Designing a minibinder for a DUF1971 protein

How do you grip a surface that mixes grease, charge and exposed backbone? This site on a DUF1971 domain-containing protein from unclassified Myxococcales offers leucines and phenylalanines beside lysines and arginines, spread over strands, loops and a bit of helix. Covering the oily groups sheds water favorably, but any polar group buried along the way needs a new partner.

Target sequence: MASPPESPIVSFRQDEAGDWIAELACGHSQHVRHRPPMEVREWVVTEEGRRGRIGARLPCRFCRMPRVPAAATEYKRTLIFDASTTPSGLRKRHTTKEGVWGEIVVLEGRVLYVIEDEEDASFILRPGVPGSIAPEAPHHVEPYEDARFFVRFLR

Starting binder, a helical protein of 67 residues: SRLREVLEHLKEWFADESPEVRAALARAAETGSKAAIREFLSVLENSDADAHDKFEARSYLEPYLSQ

None of these binders was made or assayed, so every structure and outcome below is a computed prediction. Each trial swaps residues in the template, the best design so far, and is compared with it. Residues numbered 75 and above belong to the target, and lower numbers to the binder.

What does Phe55Ile + Glu62Met do? On the binder's fourth helix, Phe55 rests against target Gly89 and His94, and Glu62 hydrogen-bonds to Ser88.

Prediction: the variant ranks lower, with no reliable binding pose. Losing either the flat ring or the hydrogen bond could be responsible.

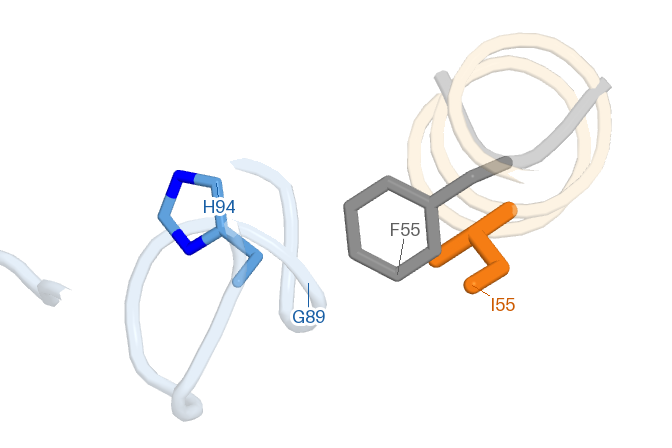
Phe55Ile near Gly89 and His94, with the old side chain gray, the new one orange and target residues blue. These views use one predicted model apiece and draw its polar contacts as dashes; only those that persist from model to model count as bonds in the text.

How about His52Met + Glu56Asn + Tyr60Arg, along the same helix? His52 hydrogen-bonds to Thr95 and the Thr96 backbone, and lies against Thr96 and Lys97. Glu56 grazes Phe153, while Tyr60 bonds to the Leu79 backbone and leans on Phe81.

Prediction: affinity falls, and the binder cannot be placed with confidence. Two rings that combine packing with hydrogen bonding go at once, so the blame is hard to assign.

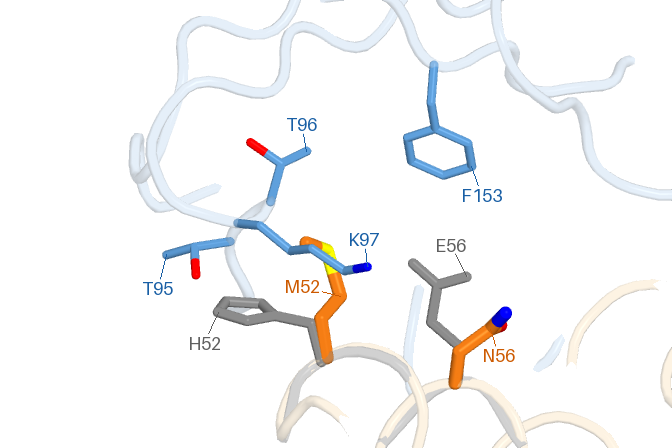
His52Met and Glu56Asn overlaid on the template's pose, with Thr95, Thr96, Lys97 and Phe153.

What happens with Arg2Tyr + His52Glu + Ser59Ala? Arg2, on the first helix, lies against Leu79 and Thr85 and hydrogen-bonds to the Ile80 backbone. His52 holds the Thr95 to Lys97 loop, and Ser59, on the fourth helix, brushes Pro87, Ser88 and Gly89.

Prediction: this one ranks lower. Its pose is too uncertain to reveal which swap matters.

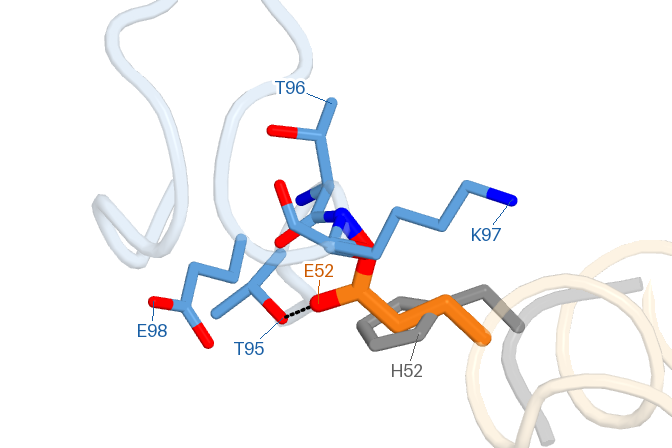
His52Glu beside Thr95, Thr96, Lys97 and Glu98.

And His52Asn alone? The swap puts a smaller amide where the histidine bonds to Thr95 and Thr96.

Prediction: affinity falls, without a dependable pose. Asparagine can also hydrogen-bond, but in this template it may not reproduce the ring's reach and packing.

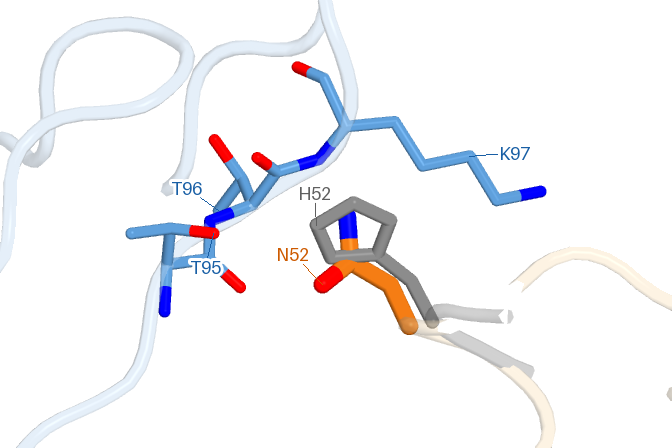
His52Asn with Thr95, Thr96 and Lys97.

What comes of Trp13Gln? This large first-helix ring packs against Lys76 and Phe153 on the target's strands.

Prediction: the variant ranks higher and becomes the template. Gln13 only skims Lys76, but the binder's Glu56 gains a salt bridge to that lysine. Removing the bulky ring plausibly frees the lysine to pair with an acid.

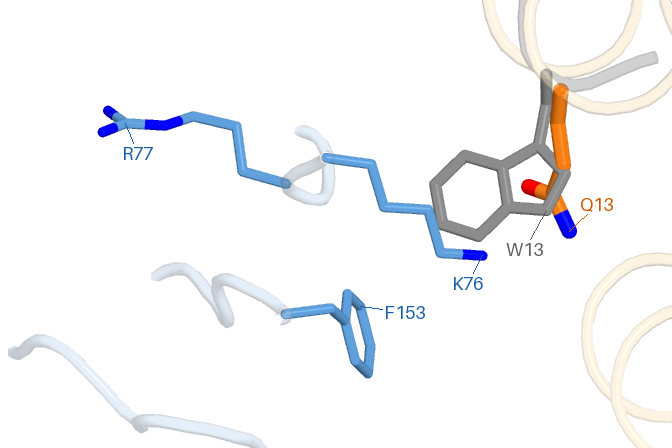
Trp13Gln near Lys76, Arg77 and Phe153.

What does Ser59Ala do by itself? It removes a hydroxyl that sits at the edge of contact with Pro87, Ser88 and Gly89.

Prediction: affinity falls sharply, and no trustworthy pose emerges. The serine's faint contacts do not explain so large an effect.

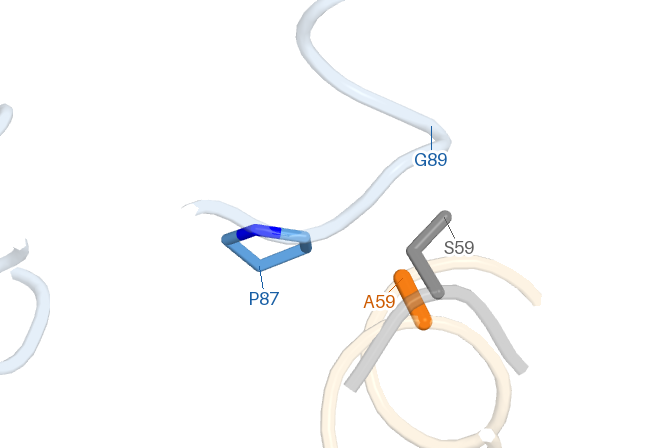
Ser59Ala beside Pro87 and Gly89.

How does Glu5Arg fare? It reverses the charge of a first-helix residue that hardly reaches Leu79.

Prediction: it ranks far lower, with the binder's placement unresolved. Here too, the contacts offer no explanation.

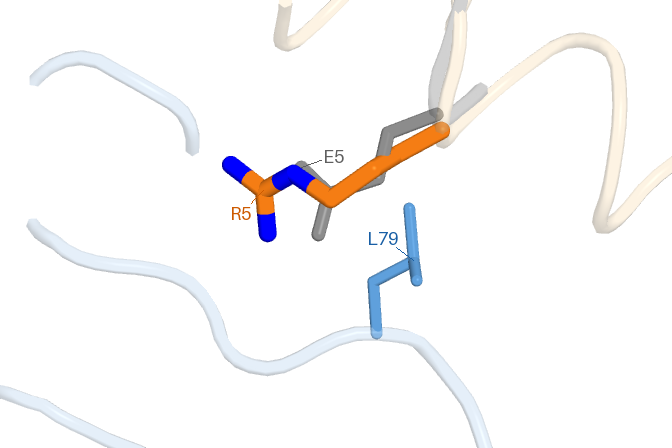
Glu5Arg overlaid on the template's pose, with Leu79.

What about Asp53Glu? Asp53, on the fourth helix, forms a salt bridge with Lys97 in this template, and glutamate keeps the charge while adding a carbon.

Prediction: affinity falls steeply, leaving no convincing pose. The position of the charge probably matters as well as its sign.

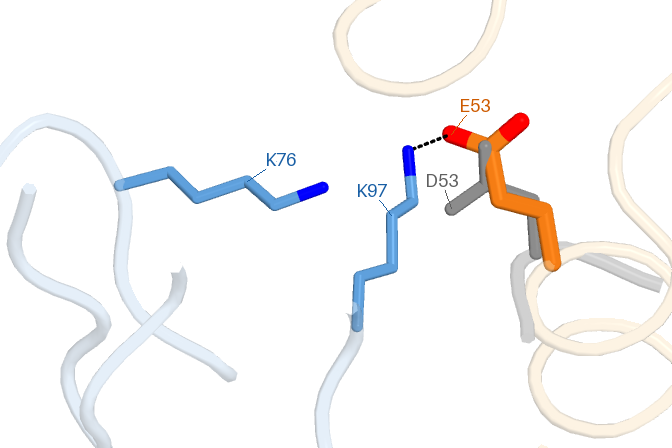
Asp53Glu with Lys76 and Lys97.

What is the effect of Phe55Ile on its own? The ring it replaces still rests on Gly89 and His94.

Prediction: the design ranks far lower and finds no settled pose. Glycine has no side chain, so a flat ring can lie close against it, a fit that branched isoleucine is unlikely to match.

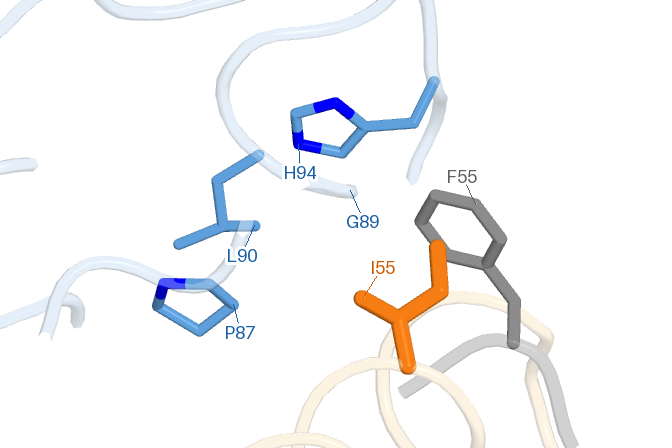
Phe55Ile among Pro87, Gly89, Leu90 and His94.

Where does Arg2Trp + Glu56Met lead? Arg2 touches Leu79 and Thr85 and bonds to the Ile80 backbone, while Glu56 pairs with Lys76.

Prediction: affinity rises, and both swaps enter the template. Trp2 covers Leu79, Thr85 and now Phe81, and Met56 packs against Leu90. Elsewhere in the binder, Asp50 takes over the Lys97 salt bridge from Asp53, and His52 meets Phe153. Added hydrophobic burial seems to outweigh the polar bonds given up, though neither swap can be credited alone.

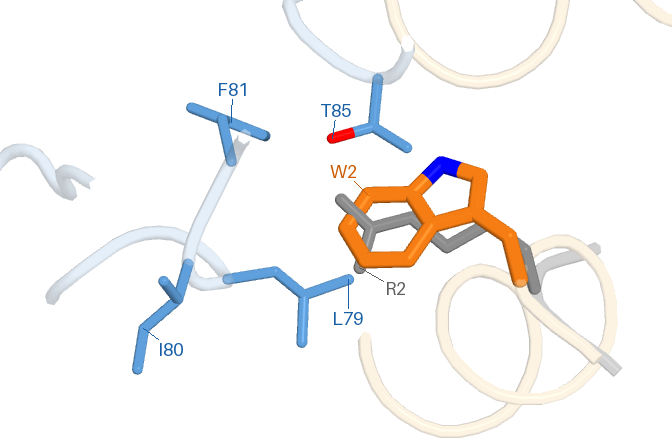
Arg2Trp with Leu79, Ile80, Phe81 and Thr85.

What follows from Phe14Leu + His52Asn + Ser59Ala? Phe14, on the first helix, has no lasting contact with the target. His52 now lies against Phe153, and Ser59 still skirts Pro87 to Gly89.

Prediction: the trio ranks higher and is carried forward. Asn52 keeps the Phe153 contact, Ala59 packs on Pro87, and Leu14 stays off the target. The binder's His9 gains a hydrogen bond to the Arg77 backbone, and Gln13 settles against Lys76 with a backbone hydrogen bond. Meanwhile Tyr60 leaves Pro87 and Glu62 releases Ser88.

Two of these swaps ranked lower alone in earlier templates. A slight reseating of the helices could account for the difference, and it shows how much a swap depends on its surroundings.

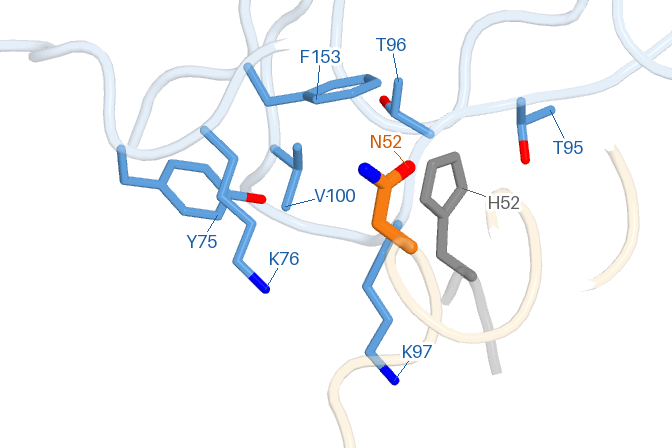
His52Asn with Tyr75, Lys76, Thr95, Thr96, Lys97, Val100 and Phe153.

What does His9Phe change? From the first helix, His9 packs against Thr78 and Leu79 while bonding to the Arg77 backbone.

Prediction: affinity falls. Phe9 preserves the packing but cannot make the hydrogen bond, and Gln13 no longer packs on Lys76. The polar nitrogens of histidine appear to be worth more here than extra grease.

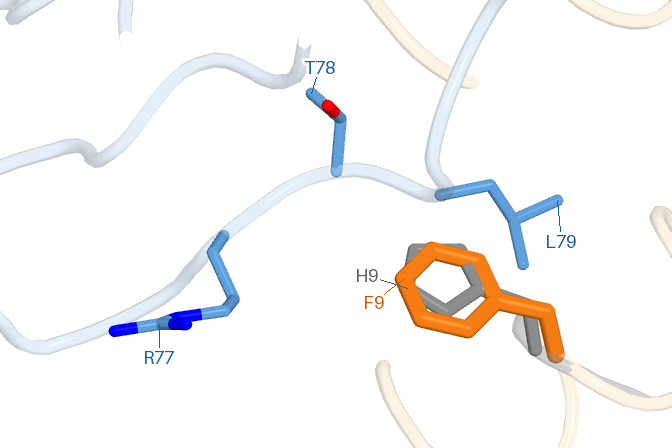
His9Phe beside Arg77, Thr78 and Leu79.

How does Trp2Arg + Leu14Phe + Asn52Glu compare? Trp2 covers Leu79, Phe81 and Thr85, Leu14 makes no steady target contact, and Asn52 touches Phe153.

Prediction: it ranks far lower. Arg2 regains the Ile80 bond but misses Phe81, Glu52 lies against Thr96, and Glu62 finds Ser88 again. Phe14 stays off the target. His9's bond to Arg77 and Gln13's hold on Lys76 both vanish, suggesting that the first helix sits less well along that strand.

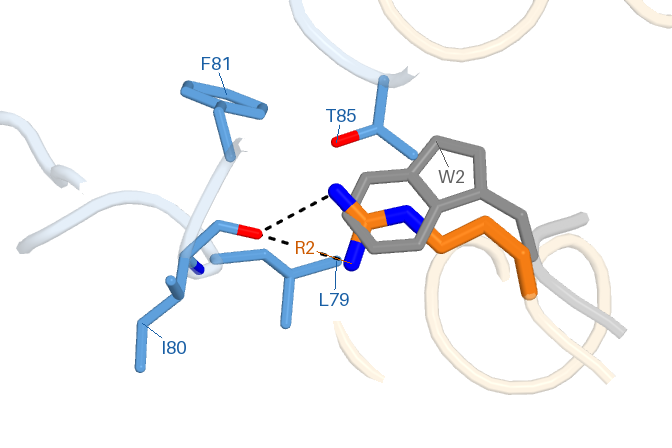
Trp2Arg with Leu79, Ile80, Phe81 and Thr85.

What of Val6Leu + Asp53Glu + Tyr60Ile? Val6, on the first helix, grazes Leu79, and Asp53 now pairs with Lys76. Tyr60 packs against Leu79 and Phe81 and bonds to the Leu79 backbone.

Prediction: affinity falls a long way, and the pose is uncertain. Asp53Glu was already costly alone, and isoleucine has neither tyrosine's ring nor its hydroxyl, so both may contribute.

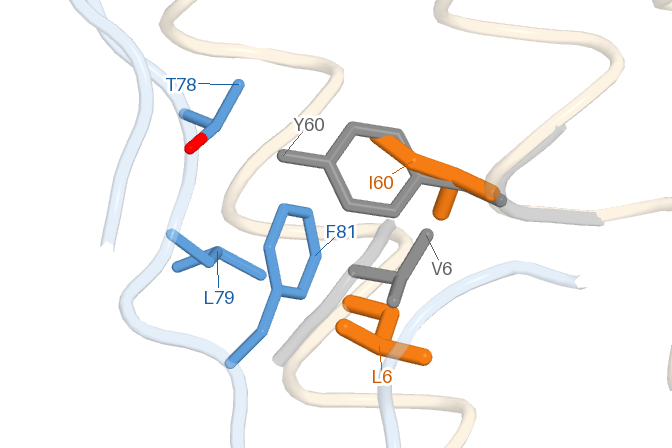
Tyr60Ile and Val6Leu overlaid on the template's pose, with Thr78, Leu79 and Phe81.

What happens under Asp53Phe? An aromatic ring replaces the acid that bridges to Lys76.

Prediction: the variant ranks far lower. Phe53 packs on Lys76, Gln13 bonds to the Arg77 backbone, and Asp50 bonds to Tyr75 and touches Lys76. These new contacts apparently cannot replace a well-placed negative charge.

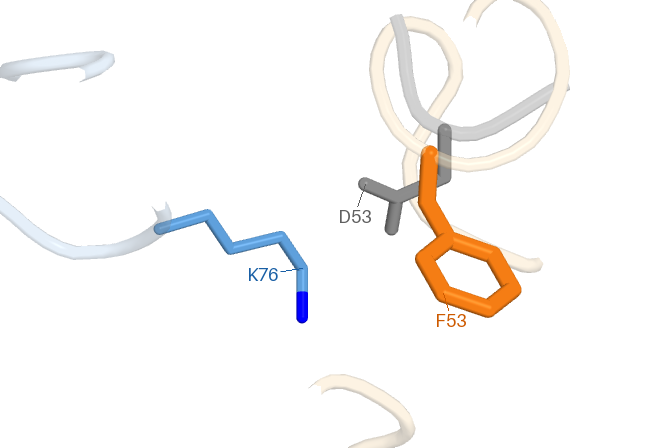
Asp53Phe next to Lys76.

And Glu5Met + His9Phe + Asp53Ser? Glu5 is just within reach of Leu79, His9 bonds to the Arg77 backbone and packs on Thr78 and Leu79, and Asp53 pairs with Lys76.

Prediction: affinity falls heavily, with no credible pose. Removing both the histidine and the short acid is a likely cause, though the share of each swap is unknown.

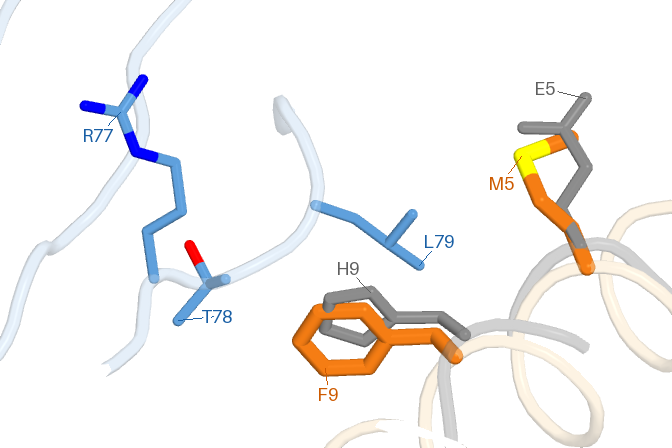
His9Phe and Glu5Met near Arg77, Thr78 and Leu79.

What does Glu5Arg + Glu17Ala + Asp50Glu bring? Glu5 skims Leu79, and Glu17 sits in a loop with no steady target contact. Asp50, in another loop, only brushes Tyr75, Lys97 and Arg155 in this template.

Prediction: affinity rises, making this the new template. Glu50 forms a salt bridge with Arg155. Asn52 moves from Phe153 to Lys97 and Val100, Phe55 adds Lys97, and Ala59 loses Pro87. The longer acid's reach is an appealing explanation, but it is not isolated. Ala17 stays off the target, and Arg5, harmful alone earlier, still only skims Leu79.

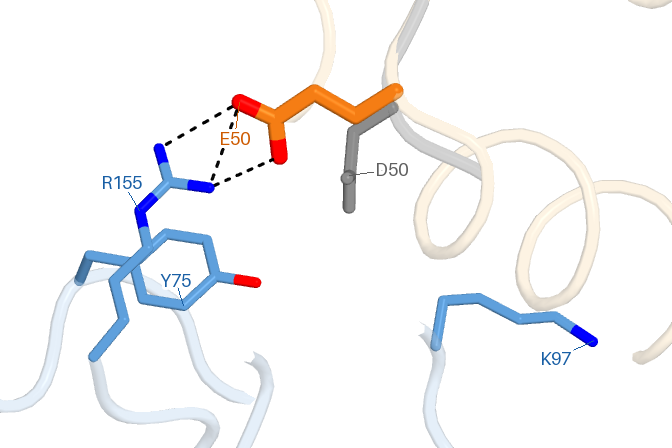
Asp50Glu with Tyr75, Lys97 and Arg155.

How does Ala51Glu + Phe55Ser + Met56Ser play out? On the fourth helix, Ala51 touches Lys97, Phe55 packs against Leu90, His94 and Lys97, and Met56 now lies on Phe153.

Prediction: it ranks far lower, and the binder cannot be reliably positioned. Two small polar serines probably leave too little hydrophobic surface, while the part played by Glu51 is unclear.

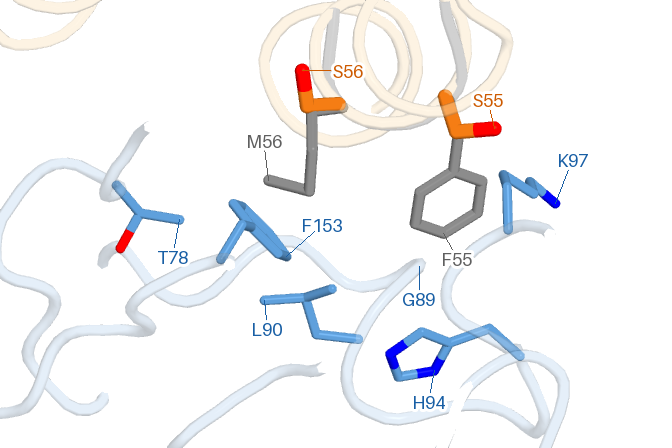
Phe55Ser and Met56Ser overlaid on the template's pose, with Thr78, Gly89, Leu90, His94, Lys97 and Phe153.

The best design overall carries Arg2Trp + Glu5Arg + Trp13Gln + Phe14Leu + Glu17Ala + Asp50Glu + His52Asn + Glu56Met + Ser59Ala. It ranks far higher than the start, and its interface is predicted with confidence.

Final binder: SWLRRVLEHLKEQLADASPEVRAALARAAETGSKAAIREFLSVLENSDAEANDKFMARAYLEPYLSQ

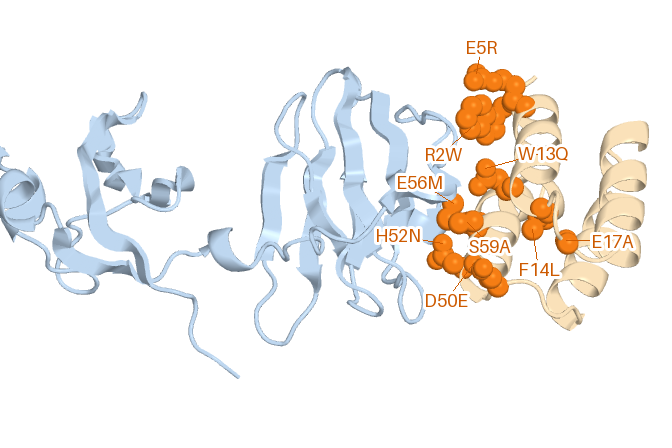
The final complex, with the target pale blue, the binder pale orange and side chains that differ from the start shown as orange spheres.

So what does this target want? The predictions favor large hydrophobic side chains in two areas. Binder Trp2 and Tyr60 cover target Leu79 and Phe81, with the tyrosine also bonding to backbone. Phe55 lies against Leu90, His94 and Lys97, with Met56 beside it on Phe153.

Along the target's Lys76 and Arg77, the predictions favor polar residues: a hydrogen-bonding histidine at binder position 9 and a slim glutamine at 13. Acids meet the target's positive charges, with short Asp53 at Lys76 and longer Glu50 at Arg155. Compact Ala51 and Asn52 fit against Lys97, although the asparagine is favored only alongside other swaps.

The predictions argue against tryptophan at 13, phenylalanine at 9, lengthening or neutralizing Asp53, and removing the ring at 55. Replacing Tyr60 also looks risky, though it is only tried in combination. Swaps at 5, 52 and 59 go either way depending on their company, so they are best judged afresh in each template.